Mutating an antibody against an Mrr domain protein

The starting design is an antibody Fv, a heavy-chain and a light-chain variable domain, modelled on a type IV restriction endonuclease Mrr domain-containing protein from Thermoprotei.

Target sequence: MPKRRGSRLEDLVASRYRKAGYDVRKHLITDMGEIDVFSRRNRKRFAIEVKSGKQTLTSTDVWKHIRKSRSLRAKPKFIVGPNVKFTSKARSIAKELGVSIMRLKFSRRKGRK

Starting design: VH: EVQLVESGGGLVQPGGSLRLSCAASGFTFSSYAMTWVRQAPGKGLEWVSVIGFDGDTDYADSVKGRFTISRHNSKNTLFLQMNSLRAEDTAVYYCARVGDLIQFDVWGQGTTVTVSS VL: DIQMTQSPSSLSASVGDRVTITCRASQSINLWLNWYQQKPGKAPKLLIFAARYLHTGAPSRFSGSGSGTDFTLTISSLQPEDFATYYCQQDNLYSPYTFGQGTKLEIK

Predicted starting complex, target first:
Amino acid sequence: MPKRRGSRLEDLVASRYRKAGYDVRKHLITDMGEIDVFSRRNRKRFAIEVKSGKQTLTSTDVWKHIRKSRSLRAKPKFIVGPNVKFTSKARSIAKELGVSIMRLKFSRRKGRK
Amino acid sequence: EVQLVESGGGLVQPGGSLRLSCAASGFTFSSYAMTWVRQAPGKGLEWVSVIGFDGDTDYADSVKGRFTISRHNSKNTLFLQMNSLRAEDTAVYYCARVGDLIQFDVWGQGTTVTVSS
Amino acid sequence: DIQMTQSPSSLSASVGDRVTITCRASQSINLWLNWYQQKPGKAPKLLIFAARYLHTGAPSRFSGSGSGTDFTLTISSLQPEDFATYYCQQDNLYSPYTFGQGTKLEIK
């Protein structure tokens, strides 16, 4: 299978977790699909879906990530850019099932990325 | 048909060792975490150990340092090596498959371990 | 470790009764609670996962409710084959994955 190119946001997320002392794997293949960033330290494990660009995530997308994450005994997280949206049902499910959603803001271009 | 079959139980003296096996069939074994749960006579269920499909392991405090969970994916087999056995380890030992949401969705019928002088 | 406490420890009920069994977690586990049924001499079977979702093949008379720390298993109309011990179990991500002590249901 051809390798998927990593995004800049994925690299930033991986770097932040590595600096915090986590062992990090990008593009971890599972039977439920690919985990963008997998990190672990001691018993803490995170399966991170990284989304950028303009898109809307549905409840189906959230459930798919929950299944992938829990199959690895990892806490599901989304780390998303400023133009990524969640439907109201997707946000409700994420809250009810303990899915972390973090939105990264970018500083002005050329000085920050 | 998804099946799990335990074996290797028996009578052993305190301080002894046993190795339990769990033969899996009817599903892609290497894709699932697997677990051991035990039940002492007349008592409830007690989680013992888990192994991820990636080999990551964890143990109940009562067995840490004495029990080792392992798997041989090409043979569809889960193992529990039990060392330094104690009377309180006497139980029926079940293997179970860990589902996508960590629920134990398929169970074997168990194998009995008796630790007695 | 998260402790799980079931109530009652045992009960007797008649065929057709509505039966309720409760489970309390020592800290919040969101919806990450499972219910298992175990008949004498048999392995446990999964009935309910994520507090309220019926496992494939489980009878529709079983239902689950609750979130956080307080959870309930309900059998809407008790049948003779429901004689068993019922266990709740938390799987709030990290091991250990602790079980309640069990509730033995006897049918009069």
């Amino acid at each position: 299978m051809p390798k998927r190119r990593g995004s800049r946001l994925e690299d930033l997320v991986a770097s932040r977790y590595r600096k915090a002392g986590y062992d990090v794997r990008k593009h971890l293949i599972t039977d439920m699909g690919e985990i963008d960033v997998f990190s672990r330290r001691n018993r803490k494990r995170f399966a991170i879906e990284v989304k950028s660009g303009k898109q809307t995530l549905t409840s189906t997308d959230v459930w798919k990530h929950i299944r992938k994450s829990r199959s690895l005994r990892a806490k599901p997280k989304f780390i998303v850019g400023p133009n990524v949206k969640f439907t109201s049902k997707a946000r409700s499910i994420a809250k009810e099932l303990g899915v972390s959603i973090m939105r990264l803001k970018f500083s002005r271009r050329k000085g920050r990325k | 048909e998804v099946q799990l079959v335990e074996s290797g139980g028996g009578l052993v003296q305190p301080g002894g060792s046993l190795r339990l096996s769990c033969a899996a069939s009817g599903f892609t074994f290497s894709s699932y975490a697997m677990t051991w749960v035990r039940q002492a006579p007349g008592k409830g269920l007690e989680w013992v150990s888990v192994i991820g499909f990636d080999g990551d392991t964890d143990y109940a405090d009562s067995v840490k340092g004495r029990f080792t969970i392992s798997r041989h994916n090409s043979k569809n087999t889960l193992f529990l090596q039990m060392n330094s056995l104690r009377a309180e380890d006497t139980a029926v030992y079940y293997c179970a498959r860990v589902g996508d949401l960590i629920q134990f969705d398929v169970w074997g019928q168990g194998t009995t371990v008796t630790v007695s002088s | 470790d998260i402790q799980m406490t079931q109530s009652p420890s045992s009960l007797s009920a008649s065929v057709g009764d509505r039966v309720t069994i409760t489970c309390r977690a020592s800290q919040s586990i969101n919806l990450w609670l499972n219910w298992y049924q175990q008949k004498p001499g048999k392995a446990p079977k999964l009935l309910i996962f994520a507090a309220r979702y019926l496992h494939t093949g489980a009878p529709s008379r079983f239902s689950g409710s609750g979130s956080g720390t307080d959870f309930t298993l309900t059998i809407s109309s008790l049948q003779p084959e429901d004689f068993a011990t019922y266990y709740c179990q938390q799987d709030n991500l990290y091991s250990p994955y602790t079980f309640g002590q069990g509730t033995k249901l006897e049918i009069k």

Heavy-chain CDR-H2 offers aspartates to target Arg40, Arg43, Arg45 and Arg73, while CDR-H3 lies along the helix bearing Trp63, Arg67 and Arg70. Light-chain CDR-L1 covers target Ile66, Arg70, Glu96 and Leu97, and CDR-L3 reaches Arg43, Arg70 and Lys75. Numbering is sequential along each chain, not by an antibody convention.

Every structure and binding outcome here is a prediction from a modelled interface, not a measurement. Each mutant is made from, and compared with, the best design so far, called the baseline.

1. Q: Light-chain Ser95 has a backbone hydrogen bond with target Arg43. What happens to predicted binding in the Ser95→Asp mutant?

A: It likely drops sharply, and the baseline stays. The model finds no reliable way to seat the antibody. An acid near an arginine seems sensible, and the contacts do not explain the loss.

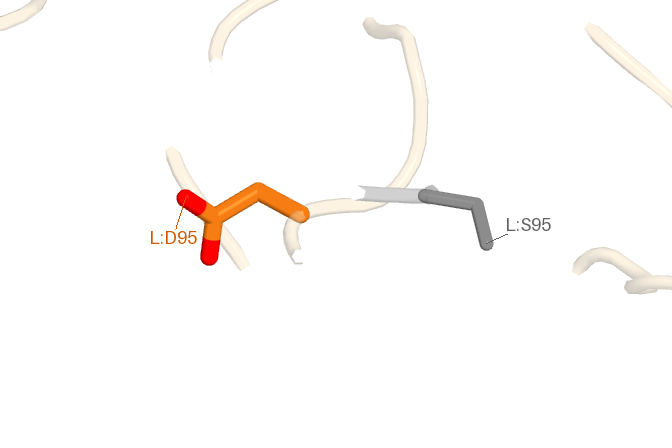
Light-chain Ser95→Asp, with no target residue near enough to draw; close-ups show old side chains in gray, new ones in orange and target residues in blue. Throughout, dashed lines are the polar contacts of just the one model drawn; the text counts only contacts that most of the models share.

2. Q: Light-chain Asp91 holds target Arg70 by a salt bridge and a backbone hydrogen bond. Is predicted binding impaired by Asp91→Asn?

A: Not at all; it is enhanced, and this becomes the baseline. The backbone bond survives, while the salt bridge and light-chain Ser95's bond to target Arg43 go. Perhaps a neutral amide costs less to shield from water, though the contacts show no obvious gain.

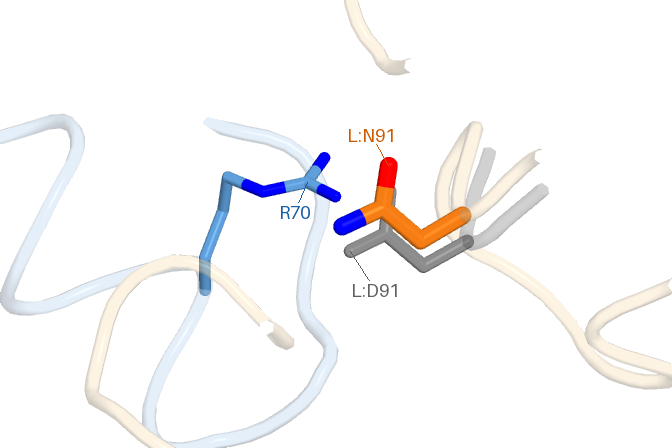
Light-chain Asp91→Asn beside target Arg70.

3. Q: Heavy-chain Asp56 forms salt bridges with target Arg40, Arg45 and Arg73. Can you determine whether predicted binding rises after Asp56→Asn?

A: No, it stays about flat, and the mutation is set aside. Asn hydrogen-bonds to Arg73 and rests against Arg45, which may make up for the missing charge.

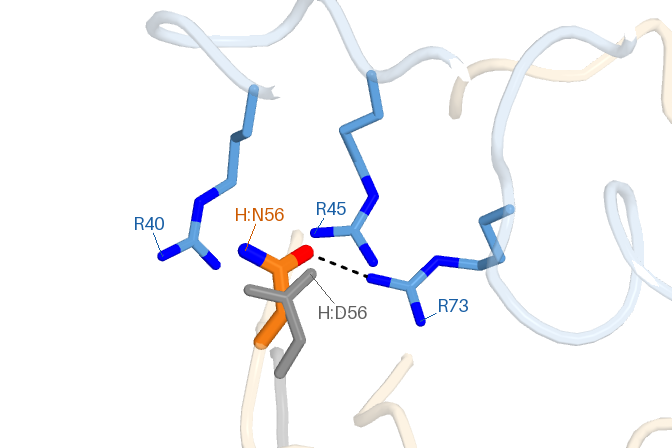
Heavy-chain Asp56→Asn with target Arg40, Arg45 and Arg73.

4. Q: Heavy-chain Asp58 pairs with target Arg43. True or false: the Asp58→Ser mutant is predicted to bind less tightly than the baseline?

A: False; modelled binding is roughly equal, and Asp stays. Ser makes no lasting contact with the target, so this salt bridge to a loop arginine apparently contributes little.

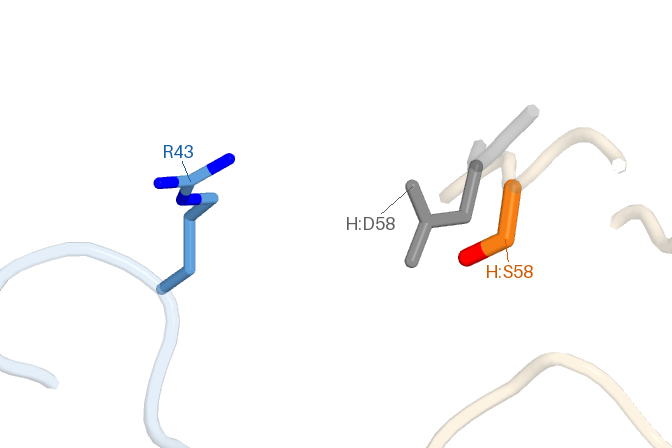
Heavy-chain Asp58→Ser near target Arg43.

5. Q: Light-chain Leu93 lies against target Arg73, Ala74 and Lys75. Does the Leu93→Glu mutant gain or lose predicted affinity?

A: Neither; it is essentially unchanged, so the baseline holds. Glu touches only Lys75 and forms no salt bridge. A loose attraction between the charges may just offset the lost packing.

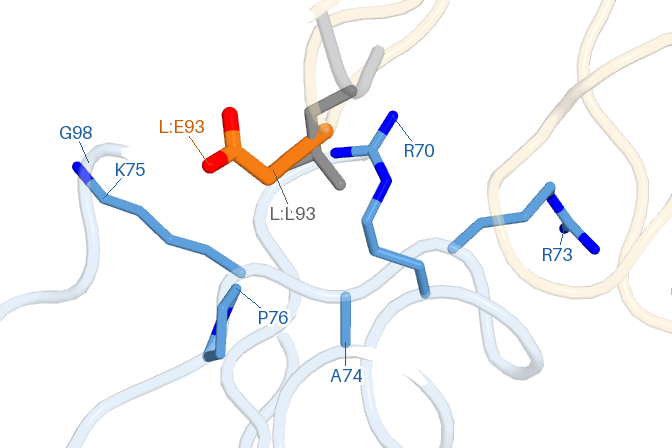
Light-chain Leu93→Glu with nearby target residues, including Arg73, Ala74 and Lys75.

6. Q: Light-chain Asn30 only grazes target Glu96, Leu97 and Gly98. What happens to predicted binding with Asn30→Tyr?

A: It likely goes up, and Tyr is carried forward. The ring settles against all three residues, probably covering surface at the helix end that Asn was too small to reach. Heavy-chain Asp100 loses touch with target Met32.

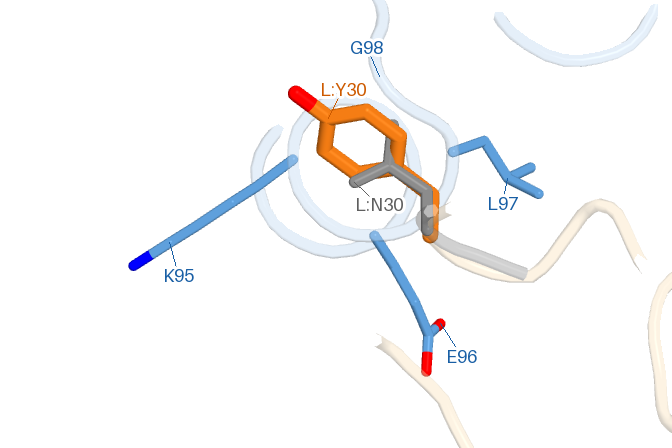
Light-chain Asn30→Tyr with target Lys95, Glu96, Leu97 and Gly98.

7. Q: Light-chain Trp32 nestles against target Ile66, Arg70 and Leu97, and hydrogen-bonds to the Leu97 backbone. Is predicted binding impaired by Trp32→Lys?

A: Yes, severely, and Trp stays. No dependable bound arrangement emerges. Lys probably cannot replace a broad ring on this largely nonpolar patch, and it would bring positive charge near Arg70.

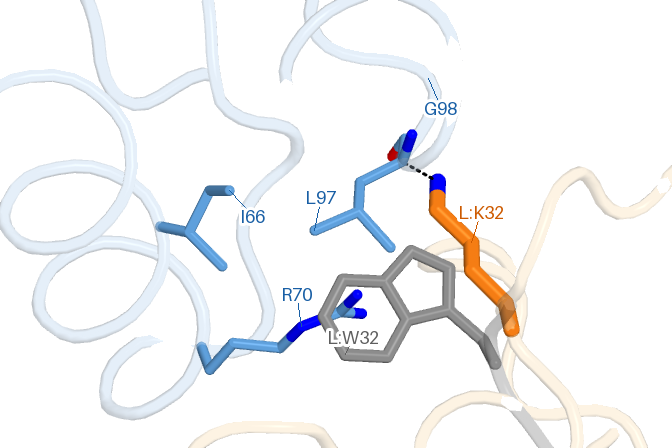
Light-chain Trp32→Lys with target Ile66, Arg70, Leu97 and Gly98.

8. Q: Heavy-chain Asp56 still pairs with target Arg40, Arg45 and Arg73, and light-chain Trp32 still covers Ile66, Arg70 and Leu97. Does predicted binding rise after heavy-chain Asp56→Tyr plus light-chain Trp32→Tyr?

A: No, it falls steeply, and both are discarded. Tyr56 merely leans on Arg73. Tyr32 keeps Arg70 and Leu97 but misses Ile66, and heavy-chain Leu101 loses its backbone bond with Arg70. Either the bulk at 56 or the smaller ring at 32 could be responsible.

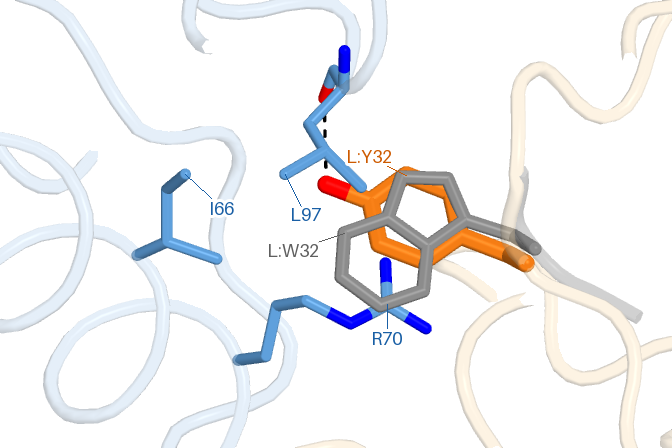
Light-chain Trp32→Tyr with target Ile66, Arg70 and Leu97.

9. Q: Light-chain Ser95 now only brushes target Arg43. True or false: the Ser95→Tyr mutant is predicted to bind less tightly than the baseline?

A: False; the two are computed to bind about equally, and Ser remains. Tyr lies against Arg43 to no clear benefit. Since a large ring fits, size is unlikely to have been the trouble with Asp here.

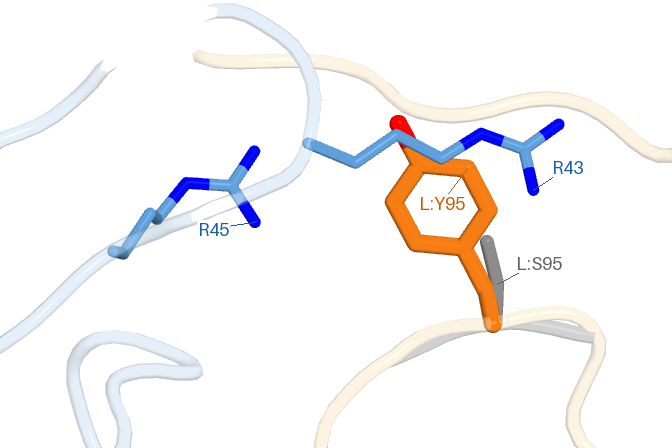
Light-chain Ser95→Tyr near target Arg43 and Arg45.

10. Q: Heavy-chain Asp100 has a salt bridge with target Arg67 and a backbone-to-backbone hydrogen bond with Ser71. Does Asp100→Tyr gain or lose predicted affinity?

A: Neither; it is about the same, and the baseline stands. Tyr keeps the backbone bond and trades the salt bridge for packing against Met32 and Ser71, seemingly an even exchange.

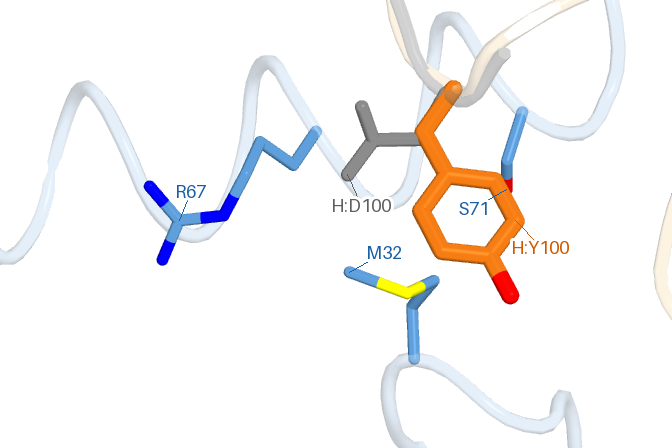
Heavy-chain Asp100→Tyr with target Met32, Arg67 and Ser71.

11. Q: Light-chain Leu93 touches target Ala74 and Lys75, while light-chain Tyr94 touches Lys44 and hydrogen-bonds to the Arg45 backbone. What happens to predicted binding with Leu93→Asp plus Tyr94→Lys?

A: It likely goes up, and both join the baseline. Asp93 forms the salt bridge with Lys75 that Glu did not. Lys94 lies along Arg45 and Arg73 despite their like charge. Light-chain Ser95 and Tyr97 gain hydrogen bonds to Arg43 and Arg73 respectively, while heavy-chain Asp56 lets go of Arg40. The new salt bridge plausibly helps, but neither mutation is tested alone.

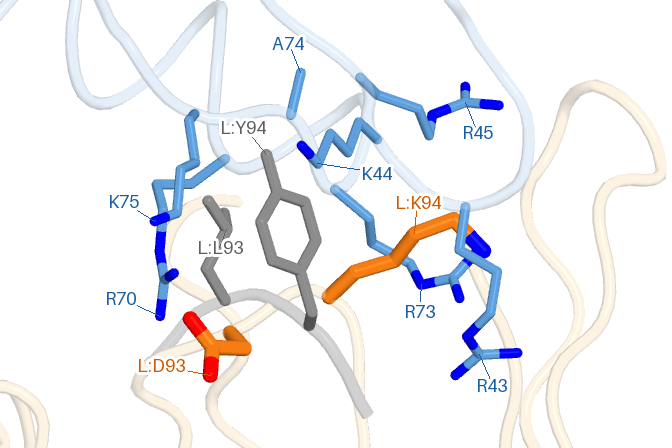
Light-chain Leu93→Asp and Tyr94→Lys with nearby target residues, including Lys44, Arg45, Arg73 and Lys75.

12. Q: Heavy-chain Asp100 contacts target Met32, Arg67 and Ser71, and its neighbour Leu101 sits against Trp63, Arg67 and Arg70. Is predicted binding impaired by Asp100→Tyr plus Leu101→Lys?

A: Yes, greatly, and neither is kept. The model cannot place the antibody with confidence. Tyr100 alone was tolerated on an earlier baseline, so suspicion falls on Lys101, which would replace a hydrophobic contact with positive charge beside two arginines. The combination could also be at fault.

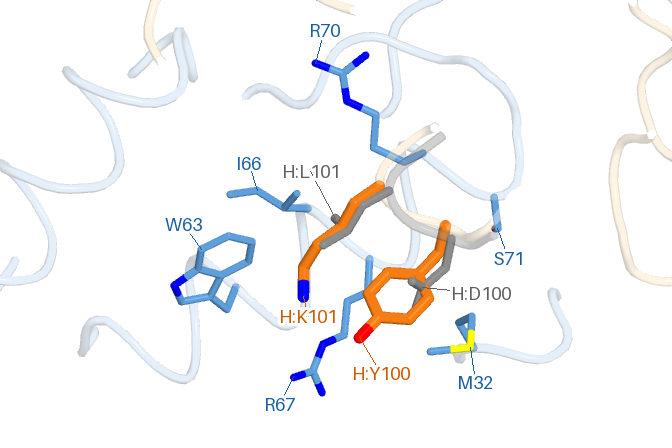
Heavy-chain Asp100→Tyr and Leu101→Lys with nearby target residues, including Met32, Trp63, Arg67 and Arg70.

13. Q: Heavy-chain Asp54 now forms a salt bridge with target Arg45. Can you determine whether predicted binding rises after Asp54→Asn?

A: No, it falls, so Asp is retained. Asn finds no stable partner, and light-chain Lys94 now has its charge close to Arg45. The acid probably matters both for gripping that arginine and for tempering the local positive charge.

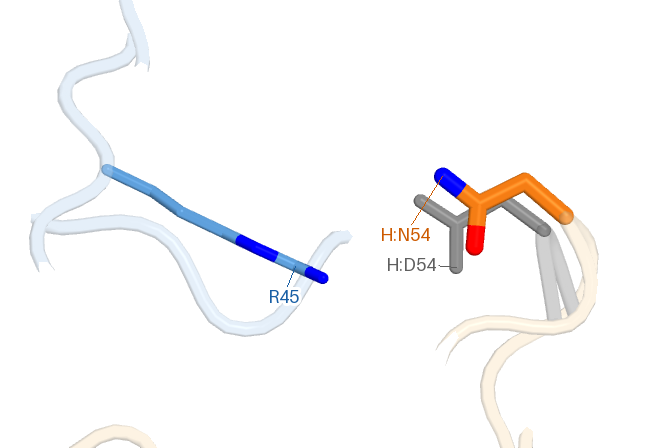
Heavy-chain Asp54→Asn near target Arg45.

14. Q: Heavy-chain Phe53 rests on target Ser71 and Leu72, and heavy-chain Asp56 pairs with Arg45 and Arg73. True or false: Phe53→Tyr plus Asp56→Glu is predicted to bind less tightly than the baseline?

A: False; modelled binding is roughly equal, and the baseline is unchanged. Tyr53 keeps the packing and adds a hydrogen bond to Ser71. Glu56 touches both arginines but loses the salt bridges, and light-chain Tyr97 loses its bond to Arg73. Gains and losses may cancel.

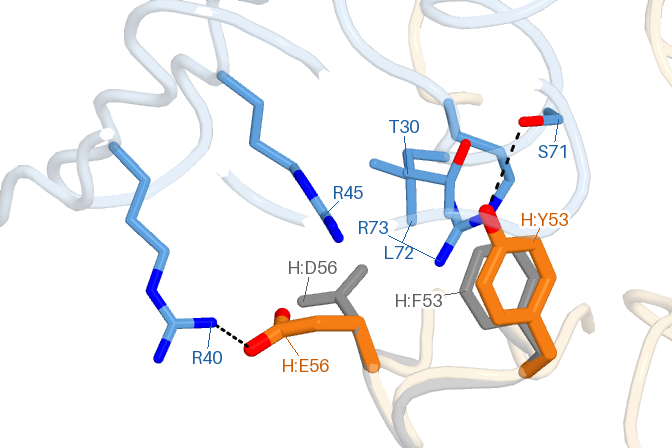
Heavy-chain Phe53→Tyr and Asp56→Glu with nearby target residues, including Arg45, Ser71, Leu72 and Arg73.

15. Q: Light-chain Leu31 lies against target Glu96 and Leu97, with a backbone-to-backbone hydrogen bond to Glu96. Does Leu31→Ser gain or lose predicted affinity?

A: It gains, and becomes the baseline. Ser keeps that bond and adds another from its hydroxyl to the Glu96 backbone. It gives up Leu97, and light-chain Tyr30 slips off Glu96. Carbonyls at a helix end often lack partners, so a small donor may suit this spot better than a hydrophobic side chain.

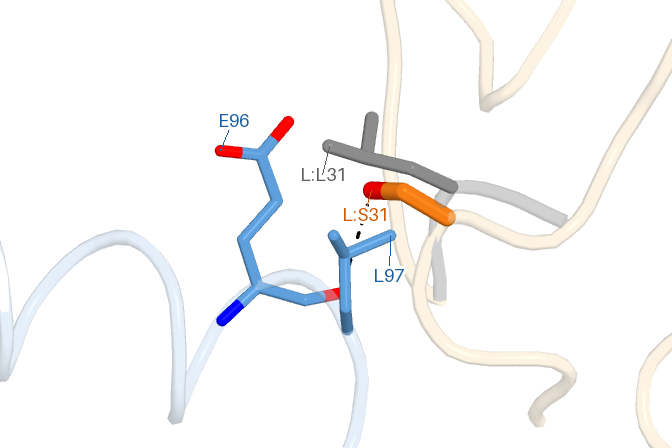
Light-chain Leu31→Ser with target Glu96 and Leu97.

16. Q: Heavy-chain Phe53 still rests on target Ser71 and Leu72. What happens to predicted binding with Phe53→Gln?

A: It likely stays put, and Phe remains. Gln hydrogen-bonds to Arg73 and the Ser71 backbone, while heavy-chain Asp58 loses a salt bridge with Arg73. Polar bonds seem able to stand in for the ring's packing.

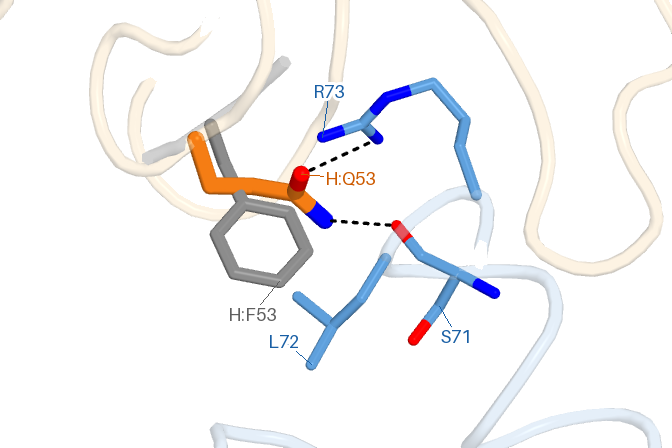
Heavy-chain Phe53→Gln with target Ser71, Leu72 and Arg73.

The best design overall is mutant 15, which has a confidently modelled interface and is predicted to bind far better than the start. It carries light-chain Asn30→Tyr, Leu31→Ser, Asp91→Asn, Leu93→Asp and Tyr94→Lys, with the heavy chain unchanged.

Final design: VH: EVQLVESGGGLVQPGGSLRLSCAASGFTFSSYAMTWVRQAPGKGLEWVSVIGFDGDTDYADSVKGRFTISRHNSKNTLFLQMNSLRAEDTAVYYCARVGDLIQFDVWGQGTTVTVSS VL: DIQMTQSPSSLSASVGDRVTITCRASQSIYSWLNWYQQKPGKAPKLLIFAARYLHTGAPSRFSGSGSGTDFTLTISSLQPEDFATYYCQQNNDKSPYTFGQGTKLEIK

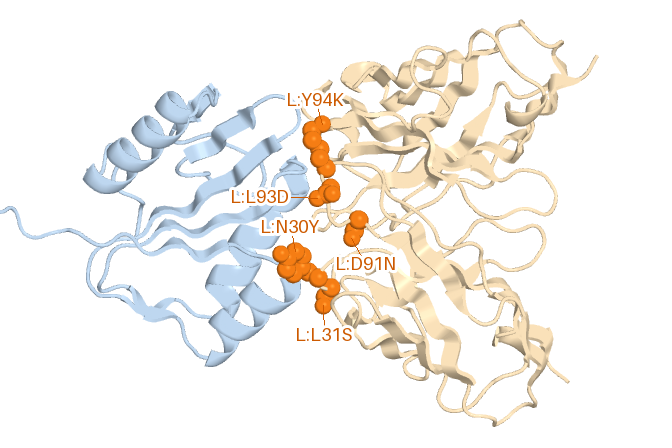
The whole final complex, with the target pale blue, the antibody pale orange and side chains that differ from the start as orange spheres.

What does this target want from a binder? On its helices, the predictions favor nonpolar cover: light-chain Trp32 over target Ile66, Arg70 and Leu97, and probably heavy-chain Leu101 against Trp63, Arg67 and Arg70. Around target Glu96 to Gly98, they favor an aromatic ring at light-chain 30 and a small hydrogen-bond donor at 31.

Although the target is rich in positive charge, the predictions favor acids only in particular places. These are heavy-chain Asp54 facing Arg45, and light-chain Asp93 facing Lys75, the latter tested only alongside Lys94. At light-chain 91, beside Arg70, neutral Asn is preferred. Heavy-chain 53, 56, 58 and 100 each tolerate a substitution without predicted gain.

The predictions argue against Asp at light-chain 95, Lys at light-chain 32 and removing the charge at heavy-chain 54. They also disfavor two combinations: heavy-chain Tyr56 with light-chain Tyr32, and heavy-chain Tyr100 with Lys101.